Side-chain changes in a minibinder against 3-isopropylmalate dehydratase

An arginine on a loop of the target, 3-isopropylmalate dehydratase from Alphaproteobacteria, lay beside a largely nonpolar helical surface and faced glutamates of the starting design, a 63-residue minibinder. All structures and outcomes described here were computed, and none was measured.

Target sequence: MTITGRVWAFGDNVSADNGIIQYSQVPDLGSFDIPALKAMLFVLLDPDFPQKVGEGDIVVAGRNFGHHSHPHACVAMRESGIRACVVESTDSAFIRKGLNNGLPIVPCPGITQIAGTGDQLEVDLVSGVARNLATGEERRFRPYAESMLQVWRLGGLAPALKERVSAAGL

Starting binder sequence: NELEELVREVVEYTAEFEPVPNPNDPMSVFRALLPELKAQGLSARDRKIIGAAFLKLKKEAQQ

In silico complex, binder last:
């Protein structure tokens, strides 16, 4: 599974609640208001971002990406067309929210050294390689097993687990 | 089987990060995932079957 797209690069310490989205502005915490979430995506860092982002885009960010995590941040990114986040570091709470919402959040040390806004990045989840297509520079990350790749294919961990329960005849 | 394989990969994947559920306790990972599985509409029966796969992995790690 390979994800190729245009990079939007941000810095260190971009929180989920006050960087990716503005959680205080979320209109209903018990559900996902997709238009509202898309409209607030990264606006604290780039006020016009919701109008610029497109299908297949990739977020690159620094250390501590997605702290104070909420699933709303993953939904906002996914529904706006973002297909992967490739970051210097993140935490297990945000990783799990990406997993649950079908968004690969990929820890890839050194990625900010090779990819900036406007670059084309190829992210090969099978080989564990992120490659800048203009320069040929690469950074490596832990490859994903085939069973994990089905999580991204099926749009999240819940549908992937449900399929496997059904396939087992249980 | 394929369910057990996915469960193992989920545990191994999440074990690389801090702050985390106890990475040596697959049930800690399952408990962290359970609220979202409920919210996305997995039935009580399916969640029980999934929990049993995590428990089986925990028992294997104790041998």
């Amino acid at each position: 599974m390979t994800i190729t797209g245009r990079v939007w690069a941000f810095g260190d310490n971009v929180s989920a609640d006050n960087g990716i989205i503005q959680y205080s502005q979320v209109p209903d915490l018990g559900s996902f208001d997709i238009p509202a979430l898309k409209a607030m995506l990264f606006v604290l860092l780039d006020p016009d971002f919701p109008q610029k982002v497109g299908e297949g885009d990739i977020v690159v960010a620094g250390r501590n990406f997605g702290h104070h995590s909420h699933p709303h941040a993953c939904v906002a990114m996914r529904e706006s067309g973002i297909r992967a986040c490739v970051v210097e570091s993140t935490d297990s709470a945000f990783i799990r929210k990406g997993l649950n919402n079908g968004l690969p959040i990929v820890p890839c040390p050194g990625i900010t050294q090779i990819a900036g806004t406007g670059d084309q990045l190829e992210v090969d989840l099978v080989s564990g390689v992120a490659r800048n297509l203009a320069t040929g520079e690469e950074r490596r990350f832990r490859p994903y097993a085939e069973s994990m790749l089905q999580v991204w294919r099926l749009g999240g961990l819940a549908p992937a687990l449900k399929e496997r329960v059904s396939a087992a005849g249980l | 089987n394929e369910l057990e394989e996915l469960v193992r990969e989920v545990v191994e994947y999440t074990a690389e990060f801090e702050p985390v559920p106890n990475p040596n306790d697959p049930m800690s990972v399952f408990r962290a995932l359970l609220p979202e599985l409920k919210a996305q509409g997995l039935s009580a029966r399916d969640r029980k079957i999934i929990g049993a796969a995590f428990l089986k992995l925990k028992k294997e790690a104790q041998q």

Each design was made from the best one so far, termed the incumbent, and compared with it. Residues numbered up to 63 below belong to the binder, and all higher numbers to the target.

The first design carried Glu36Ser in the binder's second helix, where the glutamate had rested against target Asn100. In silico, the change lowered affinity. The variant could not be placed reliably on the target, so no contacts were available to explain the loss.

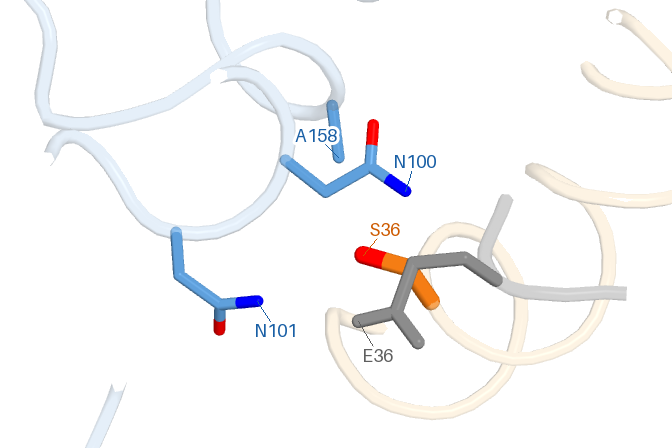
Glu36Ser is shown near target Asn100, Asn101 and Ala158, with the old side chain in gray, the new one in orange and target residues in blue. Here and below, any dashes link polar atoms that lie close in one sampled model; the description keeps to bonds found in a majority of the models.

The next design combined Leu3Trp in the first helix with Glu36Gln. Leu3 had lain against target Arg164 and Val165, and Glu36 against Asn100. Judged against the incumbent, the variant's predicted hold was looser. Trp3 met Leu161 and Arg164, and Gln36 hydrogen-bonded to Asn101, while binder Leu6 lost Ala160 and Leu161. The bulky indole may have displaced its neighbour, but neither change could be blamed alone.

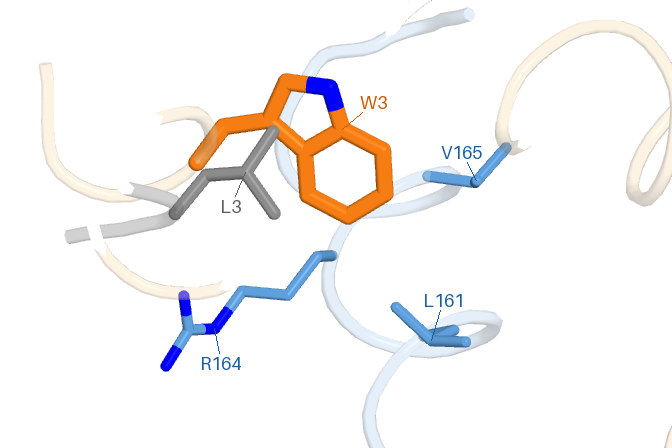
Leu3Trp is shown with target Leu161, Arg164 and Val165.

Glu36Val replaced the same glutamate beside Asn100 with a short, branched side chain. Modelled binding held about level, and the starting design remained the incumbent. Valine only grazed Asn100, suggesting that close contact there was dispensable. Elsewhere, binder Glu9 gained a hydrogen bond to Ser147, while Glu12 lost its salt bridge and Tyr13 its hydrogen bonds.

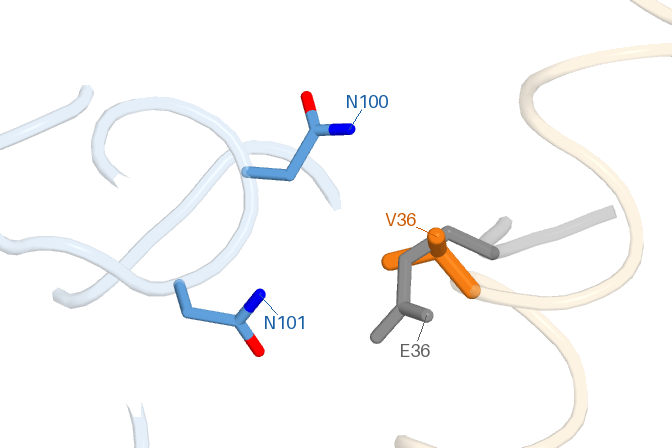
Glu36Val is shown beside target Asn100 and Asn101.

Glu12Arg reversed the charge of a first-helix residue that had formed a salt bridge and a backbone hydrogen bond with the target's loop arginine, Arg142. In silico, affinity rose, and this design became the incumbent. Arg12 sat close to the like charge of Arg142, which did not explain the gain. The benefit may have been indirect, since binder Tyr13 now reached Leu99 and Gln40 hydrogen-bonded to Asn101.

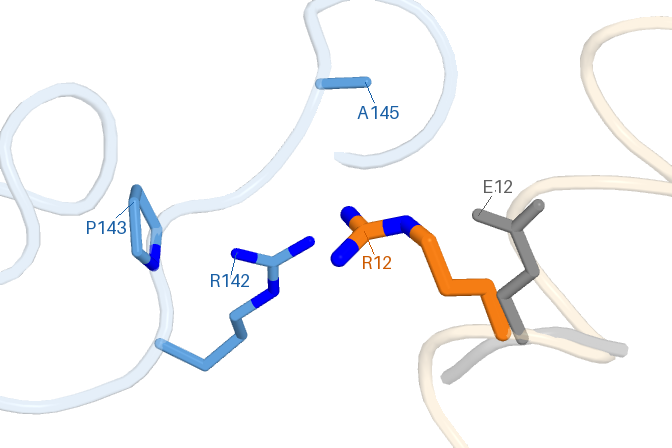
Glu12Arg is shown with target Arg142, Pro143 and Ala145.

Phe17Pro and Gln40Leu were then introduced together. In the incumbent, Phe17, in the loop after the first helix, had contacted target Ile95, Pro107 and Arg142, while Gln40 in the second helix had bonded to Asn101 and touched Ala158. The variant's predicted hold was far looser, and no dependable bound arrangement emerged. Proline may have distorted the loop, or leucine's inability to form side-chain hydrogen bonds may have mattered, but the effects were not separated.

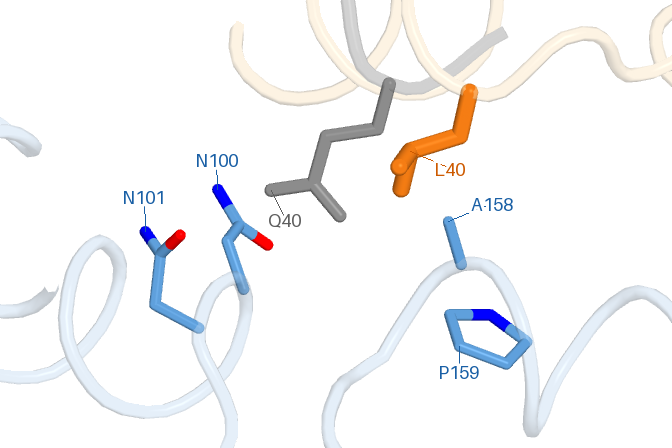
Gln40Leu is shown with target Asn100, Asn101, Ala158 and Pro159.

Tyr13Arg altered a first-helix residue that had nestled among target Ile95, Leu99, Tyr144 and Met148, hydrogen-bonding to Tyr144 and the backbone of Ile105. Computed binding worsened greatly. The arginine lay along Arg142 and Tyr144 and bonded to the backbone of Arg142 and Pro143. These contacts apparently could not replace a ring that fitted a nonpolar pocket and carried a hydroxyl to its polar groups.

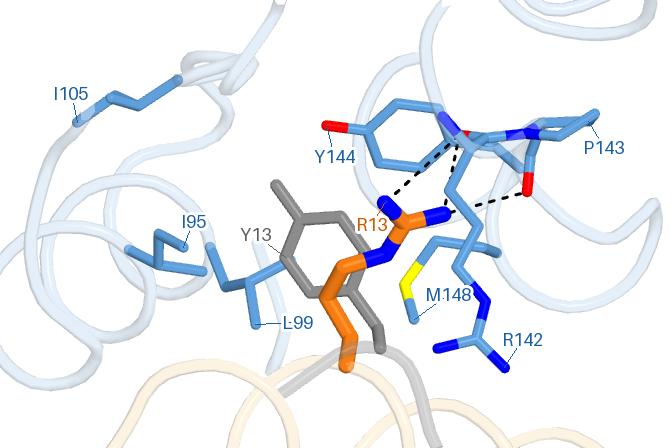
Tyr13Arg is shown among target Ile95, Leu99, Ile105, Arg142, Tyr144 and Met148.

Phe17Leu put an aliphatic side chain in place of the ring that had met Ile95, Pro107 and Arg142. The calculation indicated lower affinity. Leucine touched Ser92 instead, which suggested that hydrophobicity was insufficient without the reach and flat face of phenylalanine.

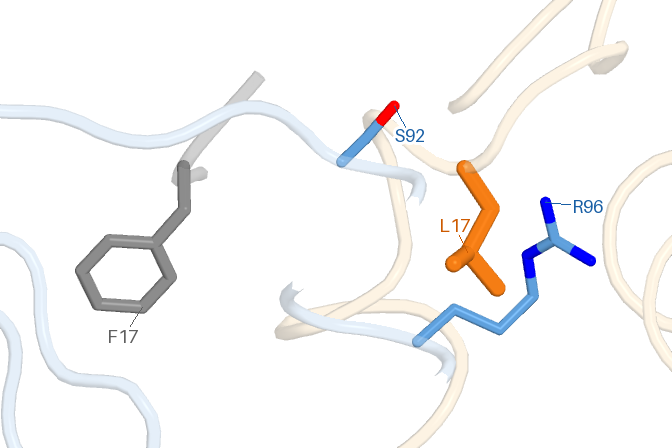
Phe17Leu is shown near target Ser92 and Arg96, with the old binder laid onto the new pose.

Glu36Ser was next made in the Arg12 background, where Glu36 had contacted target Lys97 and Asn100. Relative to the incumbent, the modelled hold was looser. Serine scarcely reached Asn100, but the same had been true of the tolerated valine, so the contacts did not account for the difference.

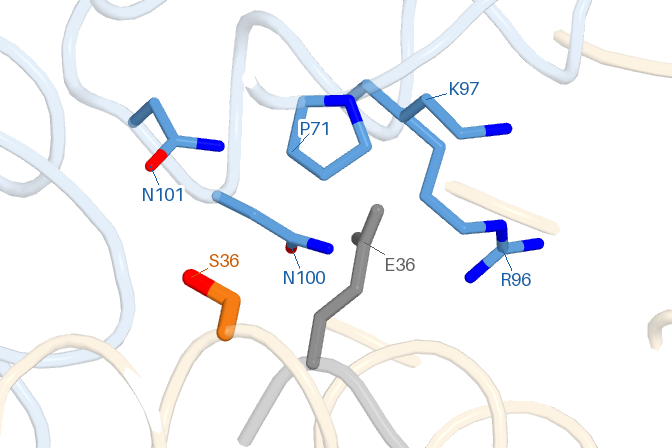
Glu36Ser is shown with target Arg96, Lys97, Asn100 and Asn101.

Tyr13Gly removed the side chain that had sat between Ile95, Leu99, Tyr144 and Met148. Predicted binding deteriorated sharply. Glycine retained only a glancing contact with Met148, presumably leaving the pocket empty, and its flexibility may also have weakened the helix.

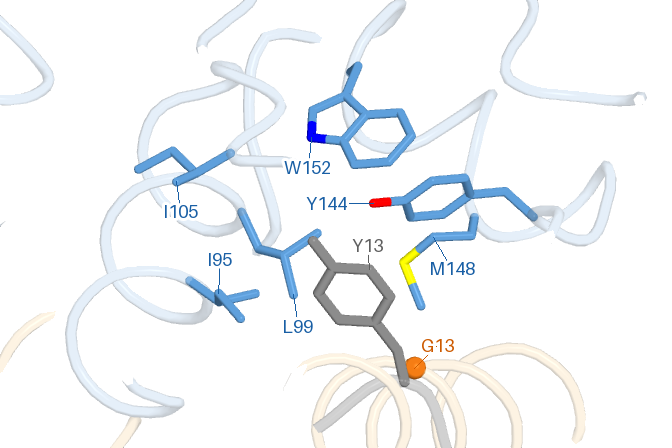
Tyr13Gly is shown among target Ile95, Leu99, Ile105, Tyr144 and Met148.

Phe17Glu placed an acid where the ring had lain against Ile95, Pro107 and Arg142. In silico, this reduced affinity. The glutamate formed a salt bridge with Arg142 but, like leucine, lost Ile95 and Pro107. Covering that nonpolar patch seemed to be worth more than pairing the charge.

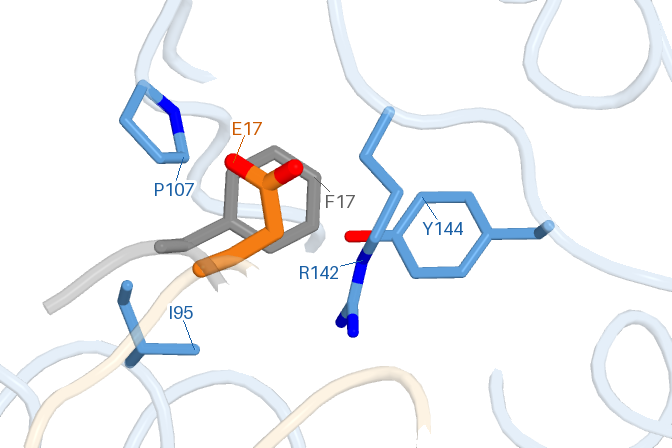
Phe17Glu is shown with target Ile95, Pro107, Arg142 and Tyr144.

Arg45Glu reversed a charge in the third helix, where the arginine had hydrogen-bonded to the backbone of target Leu170. The predicted hold was looser than the incumbent's. Glu45 found no lasting partner, probably because a carboxylate cannot donate the hydrogen bond that arginine had supplied. More distant contacts also lapsed, including that of binder Tyr13 with Leu99.

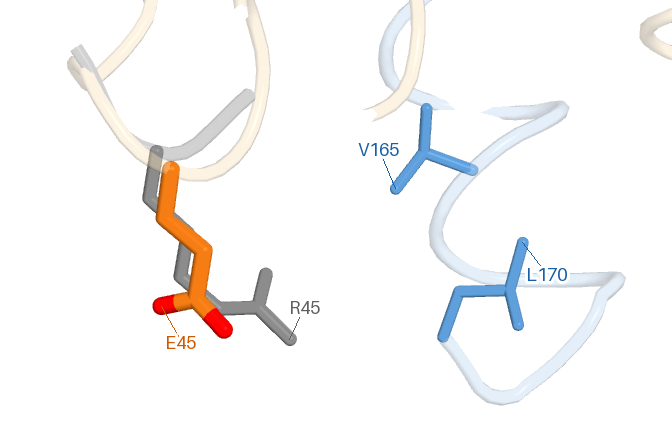
Arg45Glu is shown near target Val165 and Leu170.

Leu33Phe enlarged a second-helix residue that had rested on target Arg96 and Leu157. Computed binding improved greatly, and the design became the incumbent, with Arg12 retained. The ring kept both partners and added Leu99 and Asn100, apparently filling space that leucine had left open. In the binder's loop, Phe17 gained Thr90 and Glu18 formed a backbone-to-backbone hydrogen bond with Ser92.

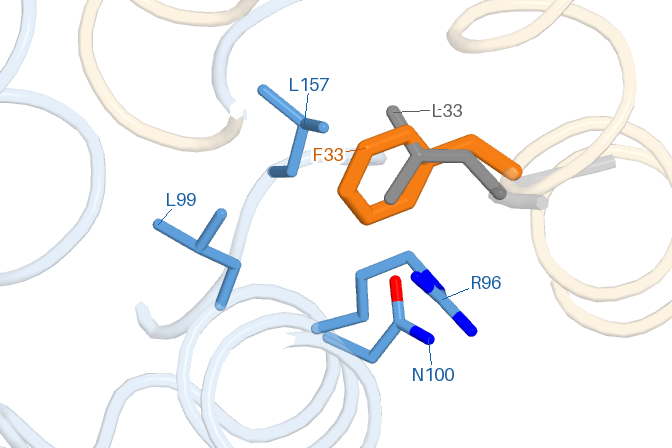
Leu33Phe is shown with target Arg96, Leu99, Asn100 and Leu157.

Tyr13Arg was then made in this background, in which the tyrosine had kept its pocket and its bonds to Ile105 and Tyr144. In silico, affinity fell steeply. Arginine again lay against Arg142 and Tyr144, and binder Glu18 and Pro19 lost their backbone bonds to Ser92. The added ring at position 33 evidently could not compensate for the vacated pocket.

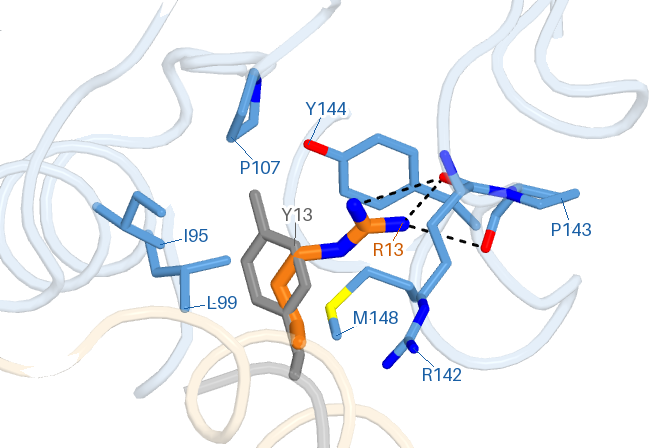
Tyr13Arg is shown with target Ile95, Leu99, Arg142, Pro143 and Tyr144.

Val10Phe introduced a ring at a first-helix position that had touched target Leu157. Judged against the incumbent, the modelled hold was far looser, even though Phe10 reached Arg96, Leu99, Met148 and Leu157. Much of that surface was already served by binder Phe33, so crowding was a plausible cause. Consistent with a shifted helix, Leu6 lost Leu157, and Arg12 and Glu16 no longer nestled against Arg142.

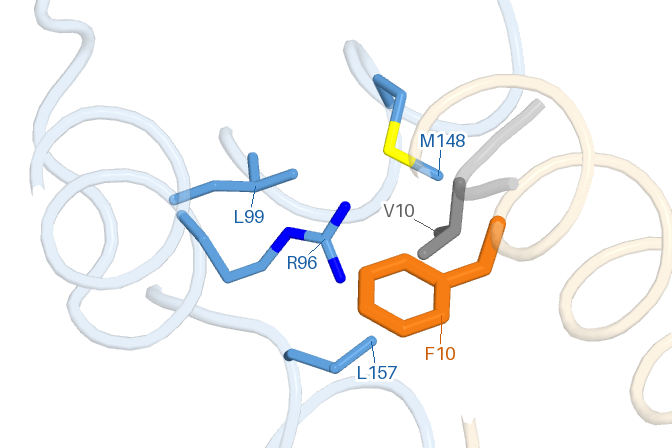
Val10Phe is shown among target Arg96, Leu99, Met148 and Leu157.

Leu37Met exchanged a second-helix leucine that had sat against target Ala158 and Leu161. Predicted binding worsened. Methionine merely brushed both residues, suggesting that branched leucine fitted this surface better than a flexible, unbranched chain.

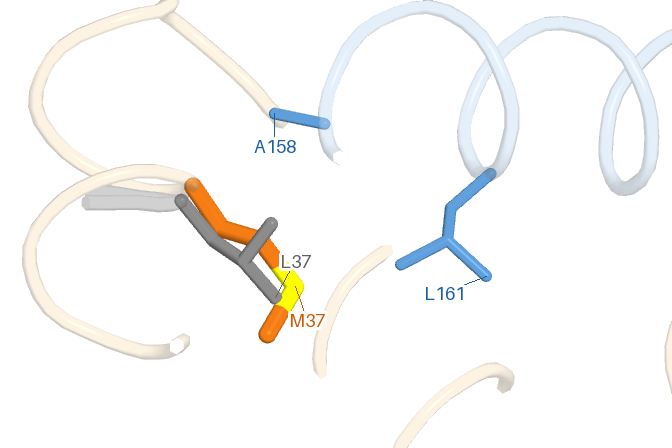
Leu37Met is shown beside target Ala158 and Leu161.

Lys38Glu in the second helix was paired with Asp46Glu in the third. Lys38 had made no persistent contact with the target, and Asp46 had only skimmed Lys162 and Val165. In silico, the pair raised affinity, and both changes were kept. Glu46 settled against Lys162, the backbone of binder Gly41 bonded to the same lysine, and Leu37 gained Leu157, although some first-helix contacts were lost. The longer acid may have reached the lysine more easily, but an indirect contribution from Glu38 could not be excluded.

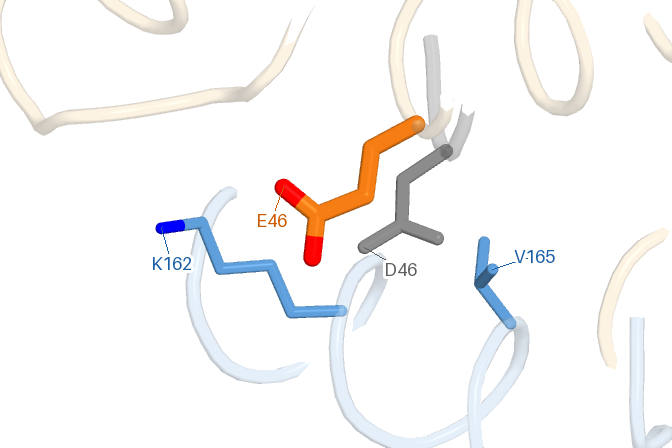
Asp46Glu is shown with target Lys162 and Val165.

The best design overall thus carried Glu12Arg, Leu33Phe, Lys38Glu and Asp46Glu. It was predicted to bind far better than the starting design, and its interface was modelled with confidence.

Final binder sequence: NELEELVREVVRYTAEFEPVPNPNDPMSVFRAFLPELEAQGLSARERKIIGAAFLKLKKEAQQ

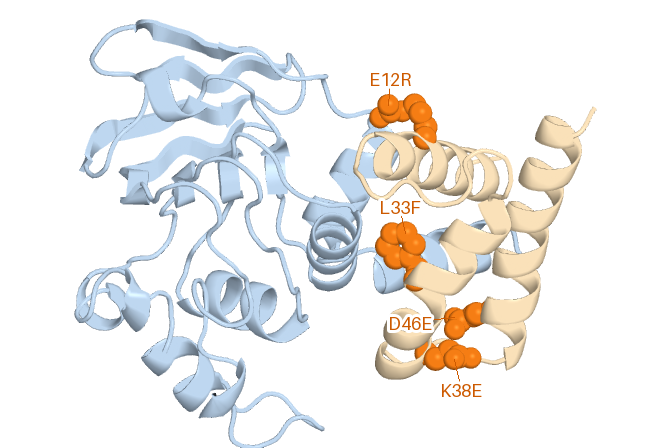
The whole final complex is shown with the target in pale blue, the binder in pale orange and the side chains that differ from the start as orange spheres.

Taken together, the predictions favored an interface carried by aromatic binder residues: tyrosine at 13 to fill and hydrogen-bond within the pocket by target Tyr144, phenylalanine at 17 over Ile95 and Pro107, and phenylalanine at 33 against Arg96, Leu99, Asn100 and Leu157. Around these, they favored leucine at 37, arginine at 45 for the backbone of Leu170, and arginine over glutamate at 12 despite the nearby Arg142. Glutamate at 46, facing Lys162, was favored in company with glutamate at 38, while position 36 accepted glutamate or valine. The predictions argued against serine at 36, methionine at 37, an acid at 45, the loss of either ring at 13 or 17, and a ring at 10 alongside Phe33, where touching more of the target accompanied a much poorer result.